Target, restriction endonuclease subunit S from the Terrabacteria group (possibly a single domain): MTWQQRKLGDLASFSKGSGYSKKDLTSEGIPVILYGRLYTGYETIIKSIDTFSQKEKSSVYSTGRDVIVPASGETAEDIARASVVSKKGVALGSDLNIITPTKNIDPTFLALNISNGTPHKEMAKRAQGKSIVHLHNADLVQIMLKYPSLREQKKVSQQFEKLDALITLHQHKIDNLKLLKRALLQKMFV

Starting design, a 64-residue minibinder: IFDKLERMIAAPTVDEDEGFAAVGAGLDENIQKSKENPGDKATEKEVLANTKITVALFEKVVSQ

The site is a largely helical stretch of the target from R151 to M188, joined by its M1. It mixes hydrophobic residues such as V156, F160, L166 and L184 with charged ones such as K162 and K187. The binder meets it with helices 2 and 3.

All structures and outcomes here are computed predictions, not measurements. Each round mutates the reference, the best design so far. Mutations are always in the binder, and residues numbered above 64 are the target's.

## Round 1: D28N and F58L

D28 forms a salt bridge with K162, while F58 rests against V156, Q159, F160, L184 and M188. What do a neutral amide and a smaller hydrophobe do here?

Prediction: The variant underperforms in silico by a wide margin. N28 hydrogen-bonds to K162 without pairing charges, and L58 keeps only Q159 and L184. Either loss could be responsible.

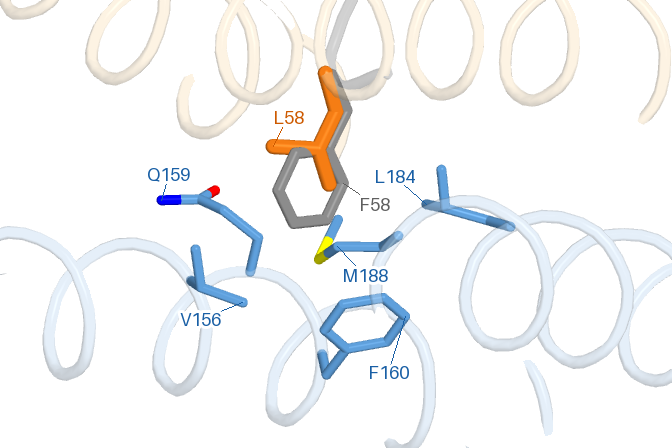
F58L beside target V156, Q159, F160, L184 and M188, with the old side chain gray, the new one orange and the target blue. Each close-up shows one of several predicted models, with close polar atoms joined by dashes; only those that persist from model to model count as bonds in the text.

## Round 2: E44H and F58M

E44, on helix 3, lies against H170 and K173. How does histidine fare there, with flexible methionine in the hydrophobic pocket of F58?

Prediction: By the score, this pair is inferior. H44 adds hydrogen bonds to H170 and the K173 backbone, and M58 retains most of the pocket but misses M188. Methionine may fill the space less well than a ring, though its effect is not isolated.

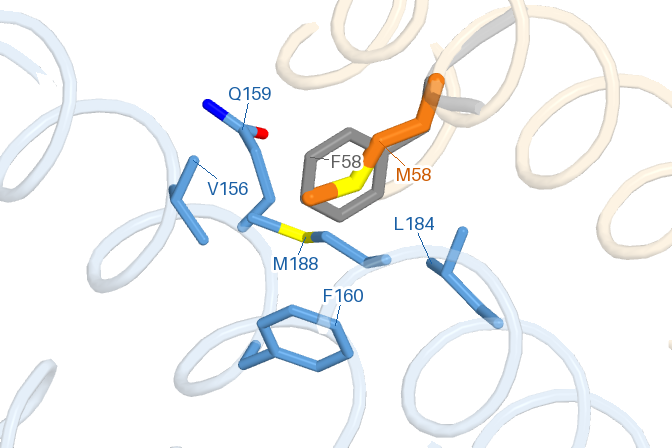
F58M with target V156, Q159, F160, L184 and M188.

## Round 3: D28E and V61A

D28 pairs with K162, and V61 only grazes the target's M1. What follows from lengthening the acid and trimming the valine?

Prediction: The design underperforms badly in silico, and no reliable binding pose emerges. The salt bridge may need aspartate's shorter reach, or V61 may matter more than its faint contact suggests.

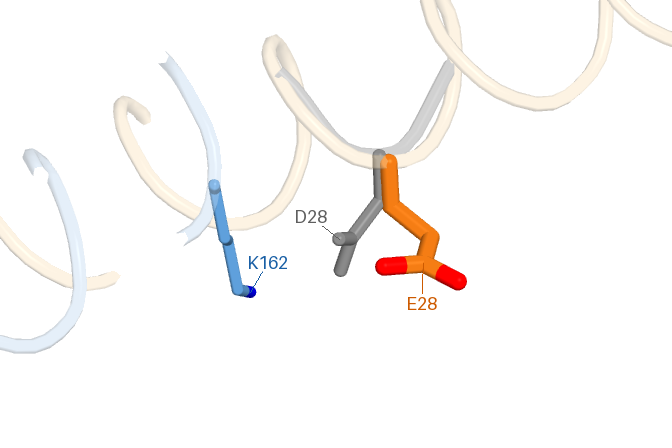
D28E near target K162, with the variant laid onto the reference pose.

## Round 4: F20Y and S34P

On helix 2, F20 touches the target's M1, K155 and V156. S34 sits against L169 and hydrogen-bonds to H170. How do tyrosine and proline compare?

Prediction: They are far inferior by the score, leaving the binder's placement uncertain. Proline cannot donate that hydrogen bond and tends to disrupt helices, making it a likely culprit, but the tyrosine may contribute.

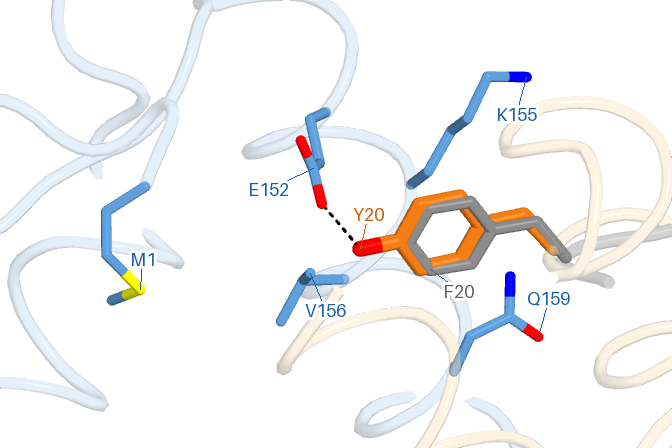
F20Y among target M1, E152, K155, V156 and Q159.

## Round 5: E16D and F58D

E16 sits against the like-charged E152, and F58 occupies the pocket by F160. What happens with aspartate at both?

Prediction: In silico the variant underperforms severely, with no dependable pose. Burying a charge among hydrophobic side chains is probably costly, and it obscures any effect of the shorter acid at 16.

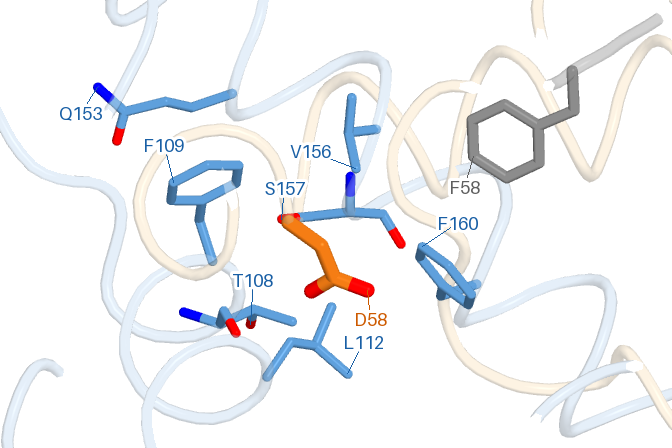
F58D laid onto the reference pose, near target F109, L112, V156 and F160.

## Round 6: L27F and N30S

L27 contacts Q159 and K162, and N30, a helical turn away, contacts L166. What comes of enlarging one and shrinking the other?

Prediction: The pair outperforms the reference in silico, and both mutations are kept. F27 reaches L163 as well as the old partners, S30 stays on L166, and the binder's E44 now touches I174. The ring plausibly adds hydrophobic packing, though serine may share the credit.

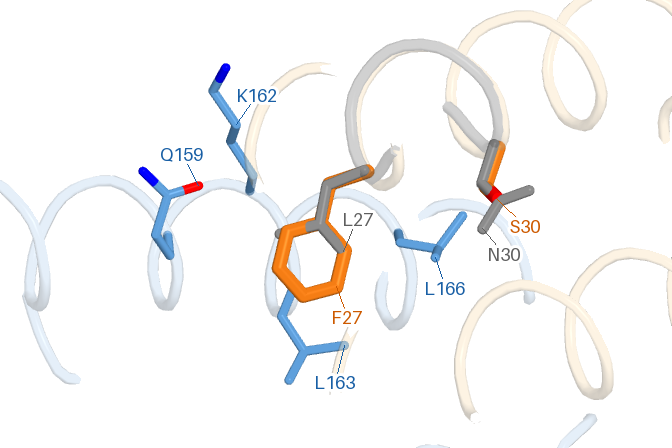
L27F and N30S with target Q159, K162, L163 and L166.

## Round 7: I1M and E6K

Neither I1, at the binder's tip, nor E6, in helix 1, touches the target consistently. What do methionine and a reversed charge do there?

Prediction: This design is superior by the score and becomes the reference. The new residues also lack stable contact with the target, so the interface does not explain the gain.

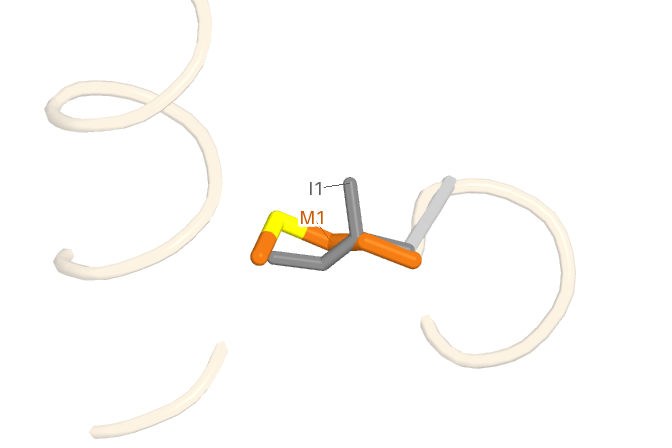
I1M, with no target residue near enough to draw.

## Round 8: I31V

I31, on helix 2, nestles against K162, L166 and L169. What does removing one methyl group do?

Prediction: The mutant underperforms heavily in silico. V31 holds L166 and L169 but loses K162. With no other mutation present, this suggests that isoleucine's reach toward the lysine matters.

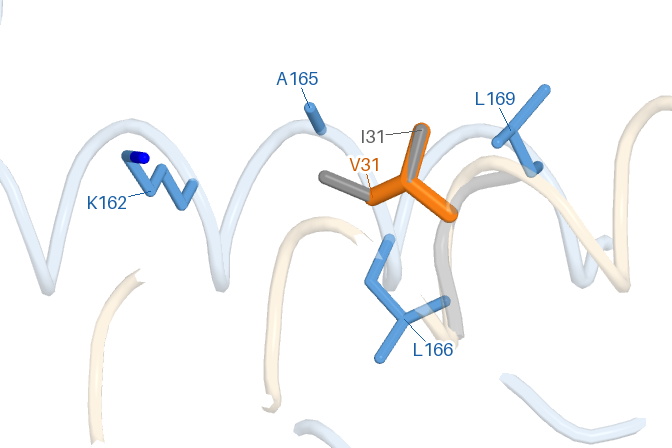
I31V beside target K162, A165, L166 and L169.

## Round 9: I31V and V47N

I31 and V47 touch L166 from different helices. How does valine at 31 behave alongside a polar asparagine at 47?

Prediction: The combination is much inferior by the score and yields no trustworthy pose. I31V is already damaging alone, and an amide against L166 may further disturb the hydrophobic packing.

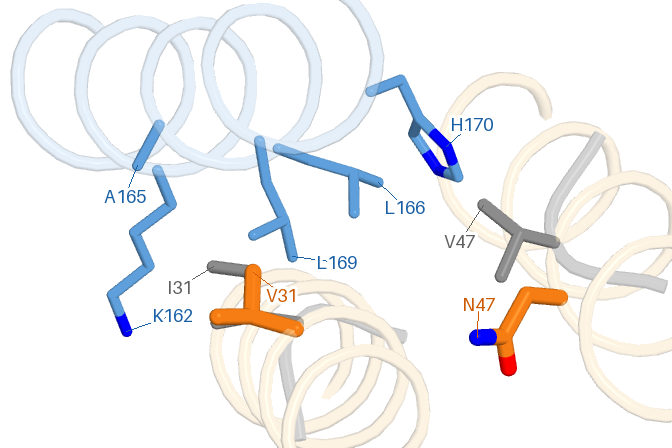
I31V and V47N with target K162, A165, L166, L169 and H170.

## Round 10: E16P and L48F

E16 lies beside E152, and L48 leans on N176 and L177. What if proline removes the like charge while a ring replaces the leucine?

Prediction: The result underperforms greatly in silico. Neither new residue keeps a lasting target contact, and the binder's E44 and V55 lose I174 and L180, respectively, although D17 gains a salt bridge to K155. The ring may fit poorly, or proline may unsettle helix 2.

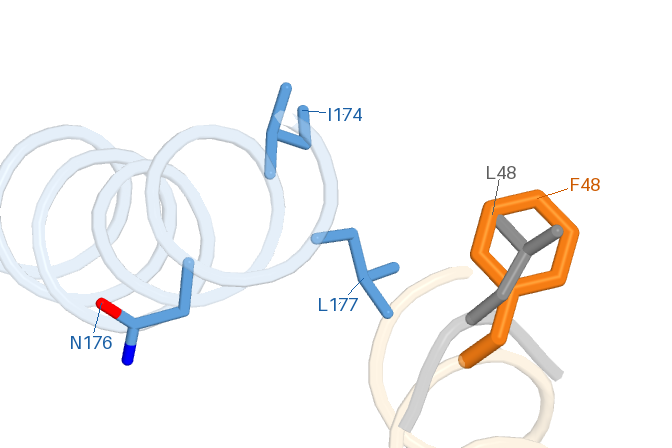
L48F near target I174, N176 and L177.

## Round 11: K35Y and F58Q

K35 lies against L169, and F58 fills its pocket. How do an aromatic at 35 and a neutral polar residue at 58 fare?

Prediction: By the score they are markedly inferior, with no credible pose. Glutamine probably suits the hydrophobic pocket poorly, in line with the other replacements of F58, while the tyrosine's effect remains unknown.

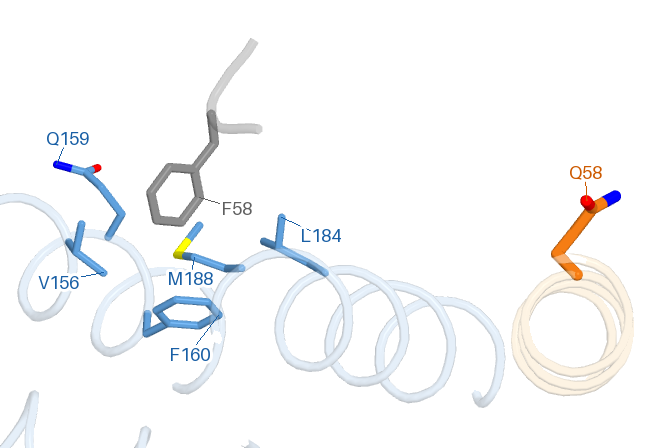
F58Q laid onto the reference pose, with target V156, Q159, F160, L184 and M188.

## Round 12: E29Y

E29 is on helix 2 but has no regular partner on the target. What does tyrosine change?

Prediction: It outperforms the reference in silico and is carried forward. Y29 has no regular partner either, while L180 trades its contact with the binder's V55 for one with K52. These contacts offer no clear explanation, so the effect may be indirect.

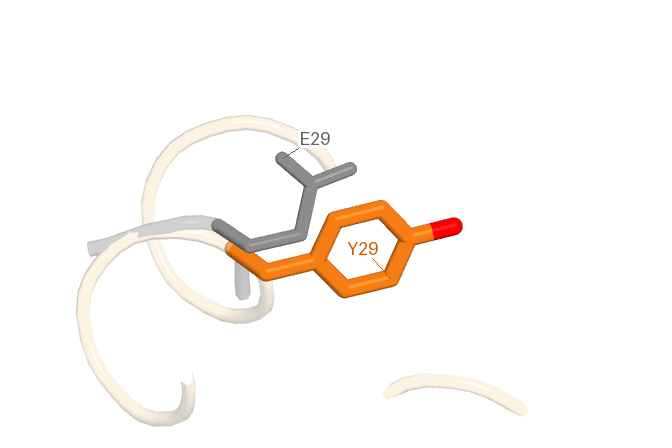
E29Y, with no target residue within drawing range.

## Round 13: I31L

I31 spans K162, L166 and L169. What about leucine, the same size but branched differently?

Prediction: Leucine is inferior by the score. L31 keeps L166 and gains A165 but gives up K162 and L169, and the binder's L48 loses L177. Taken with valine, this suggests that both length and branching count here.

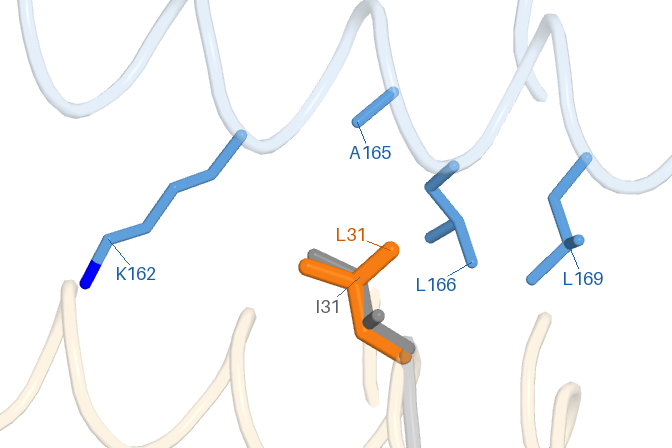
I31L beside target K162, A165, L166 and L169.

## Round 14: F20E and Q64M

F20 covers the target's M1, K155 and V156, and Q64 forms a backbone-to-backbone hydrogen bond with that same M1. How do glutamate and methionine do in their places?

Prediction: The variant underperforms sharply in silico, and its pose is unresolved. A backbone bond should tolerate a new side chain, so the lost ring is the likelier cause, even with K155 nearby to pair with an acid.

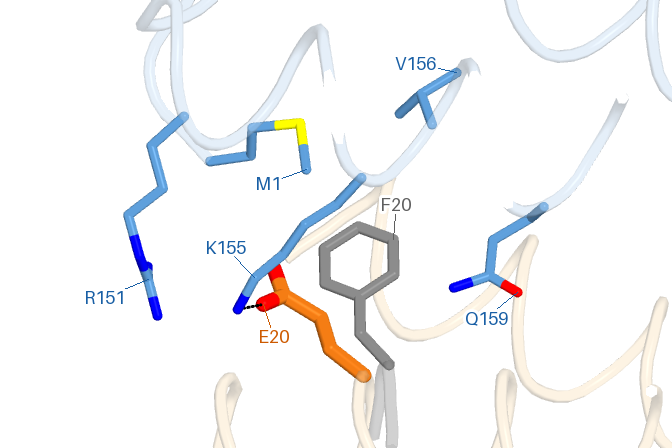
F20E among target M1, R151, K155, V156 and Q159.

## Round 15: V23A and V55P

V23 touches Q159, and V55, within helix 3, touches L184. What follows from alanine and proline?

Prediction: The design is far inferior by the score and cannot be placed reliably. Proline may kink the helix that carries F58, and alanine offers Q159 less surface.

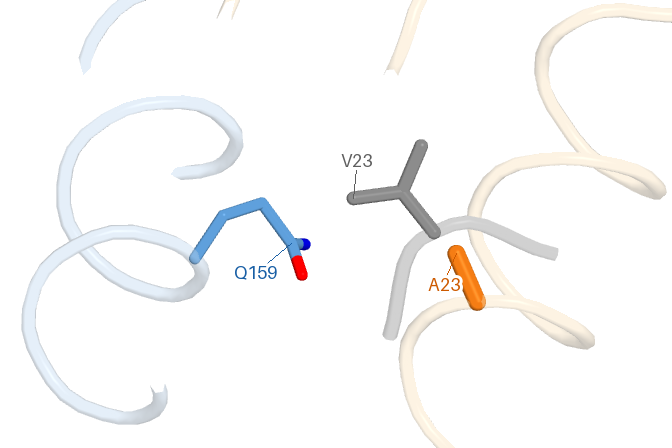
V23A by target Q159, with the variant laid onto the reference pose.

## The resulting design

The best design comes from round 12 and carries I1M, E6K, L27F, E29Y and N30S. It far outperforms the start in silico, and its interface is predicted with confidence.

Final sequence: MFDKLKRMIAAPTVDEDEGFAAVGAGFDYSIQKSKENPGDKATEKEVLANTKITVALFEKVVSQ

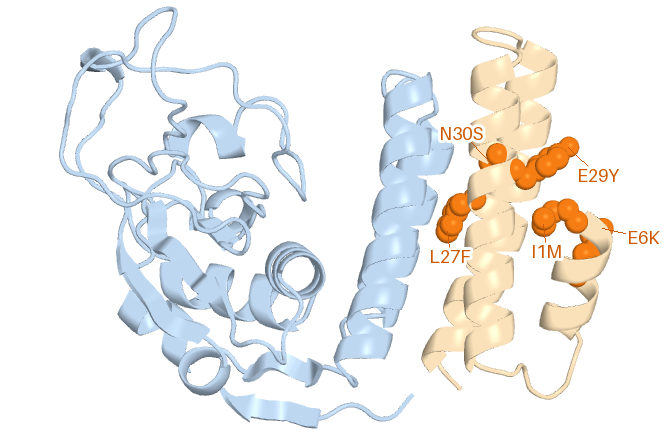
The whole final complex, with the target pale blue, the binder pale orange and side chains that differ from the start as orange spheres.

The predictions favor a hydrophobic strip along two binder helices. The firmest preference is isoleucine at 31, against the target's K162, L166 and L169. Phenylalanine appears favored at 58, among V156, F160, L184 and M188, and at 20, over the target's M1 and V156, though neither was mutated alone. F27, reaching L163, is favored together with a small S30.

Around these, the best model keeps aliphatic V23, V47, L48 and V55. It also keeps salt bridges from D17 to R151, D28 to K162 and E59 to K187, and a hydrogen bond from S34 to H170. M1, K6 and Y29 on the binder accompany predicted gains without steady target contact.

The predictions argue against valine or leucine at 31 and, less directly, against smaller or polar residues at 58, charge at 20, and proline in either contacting helix.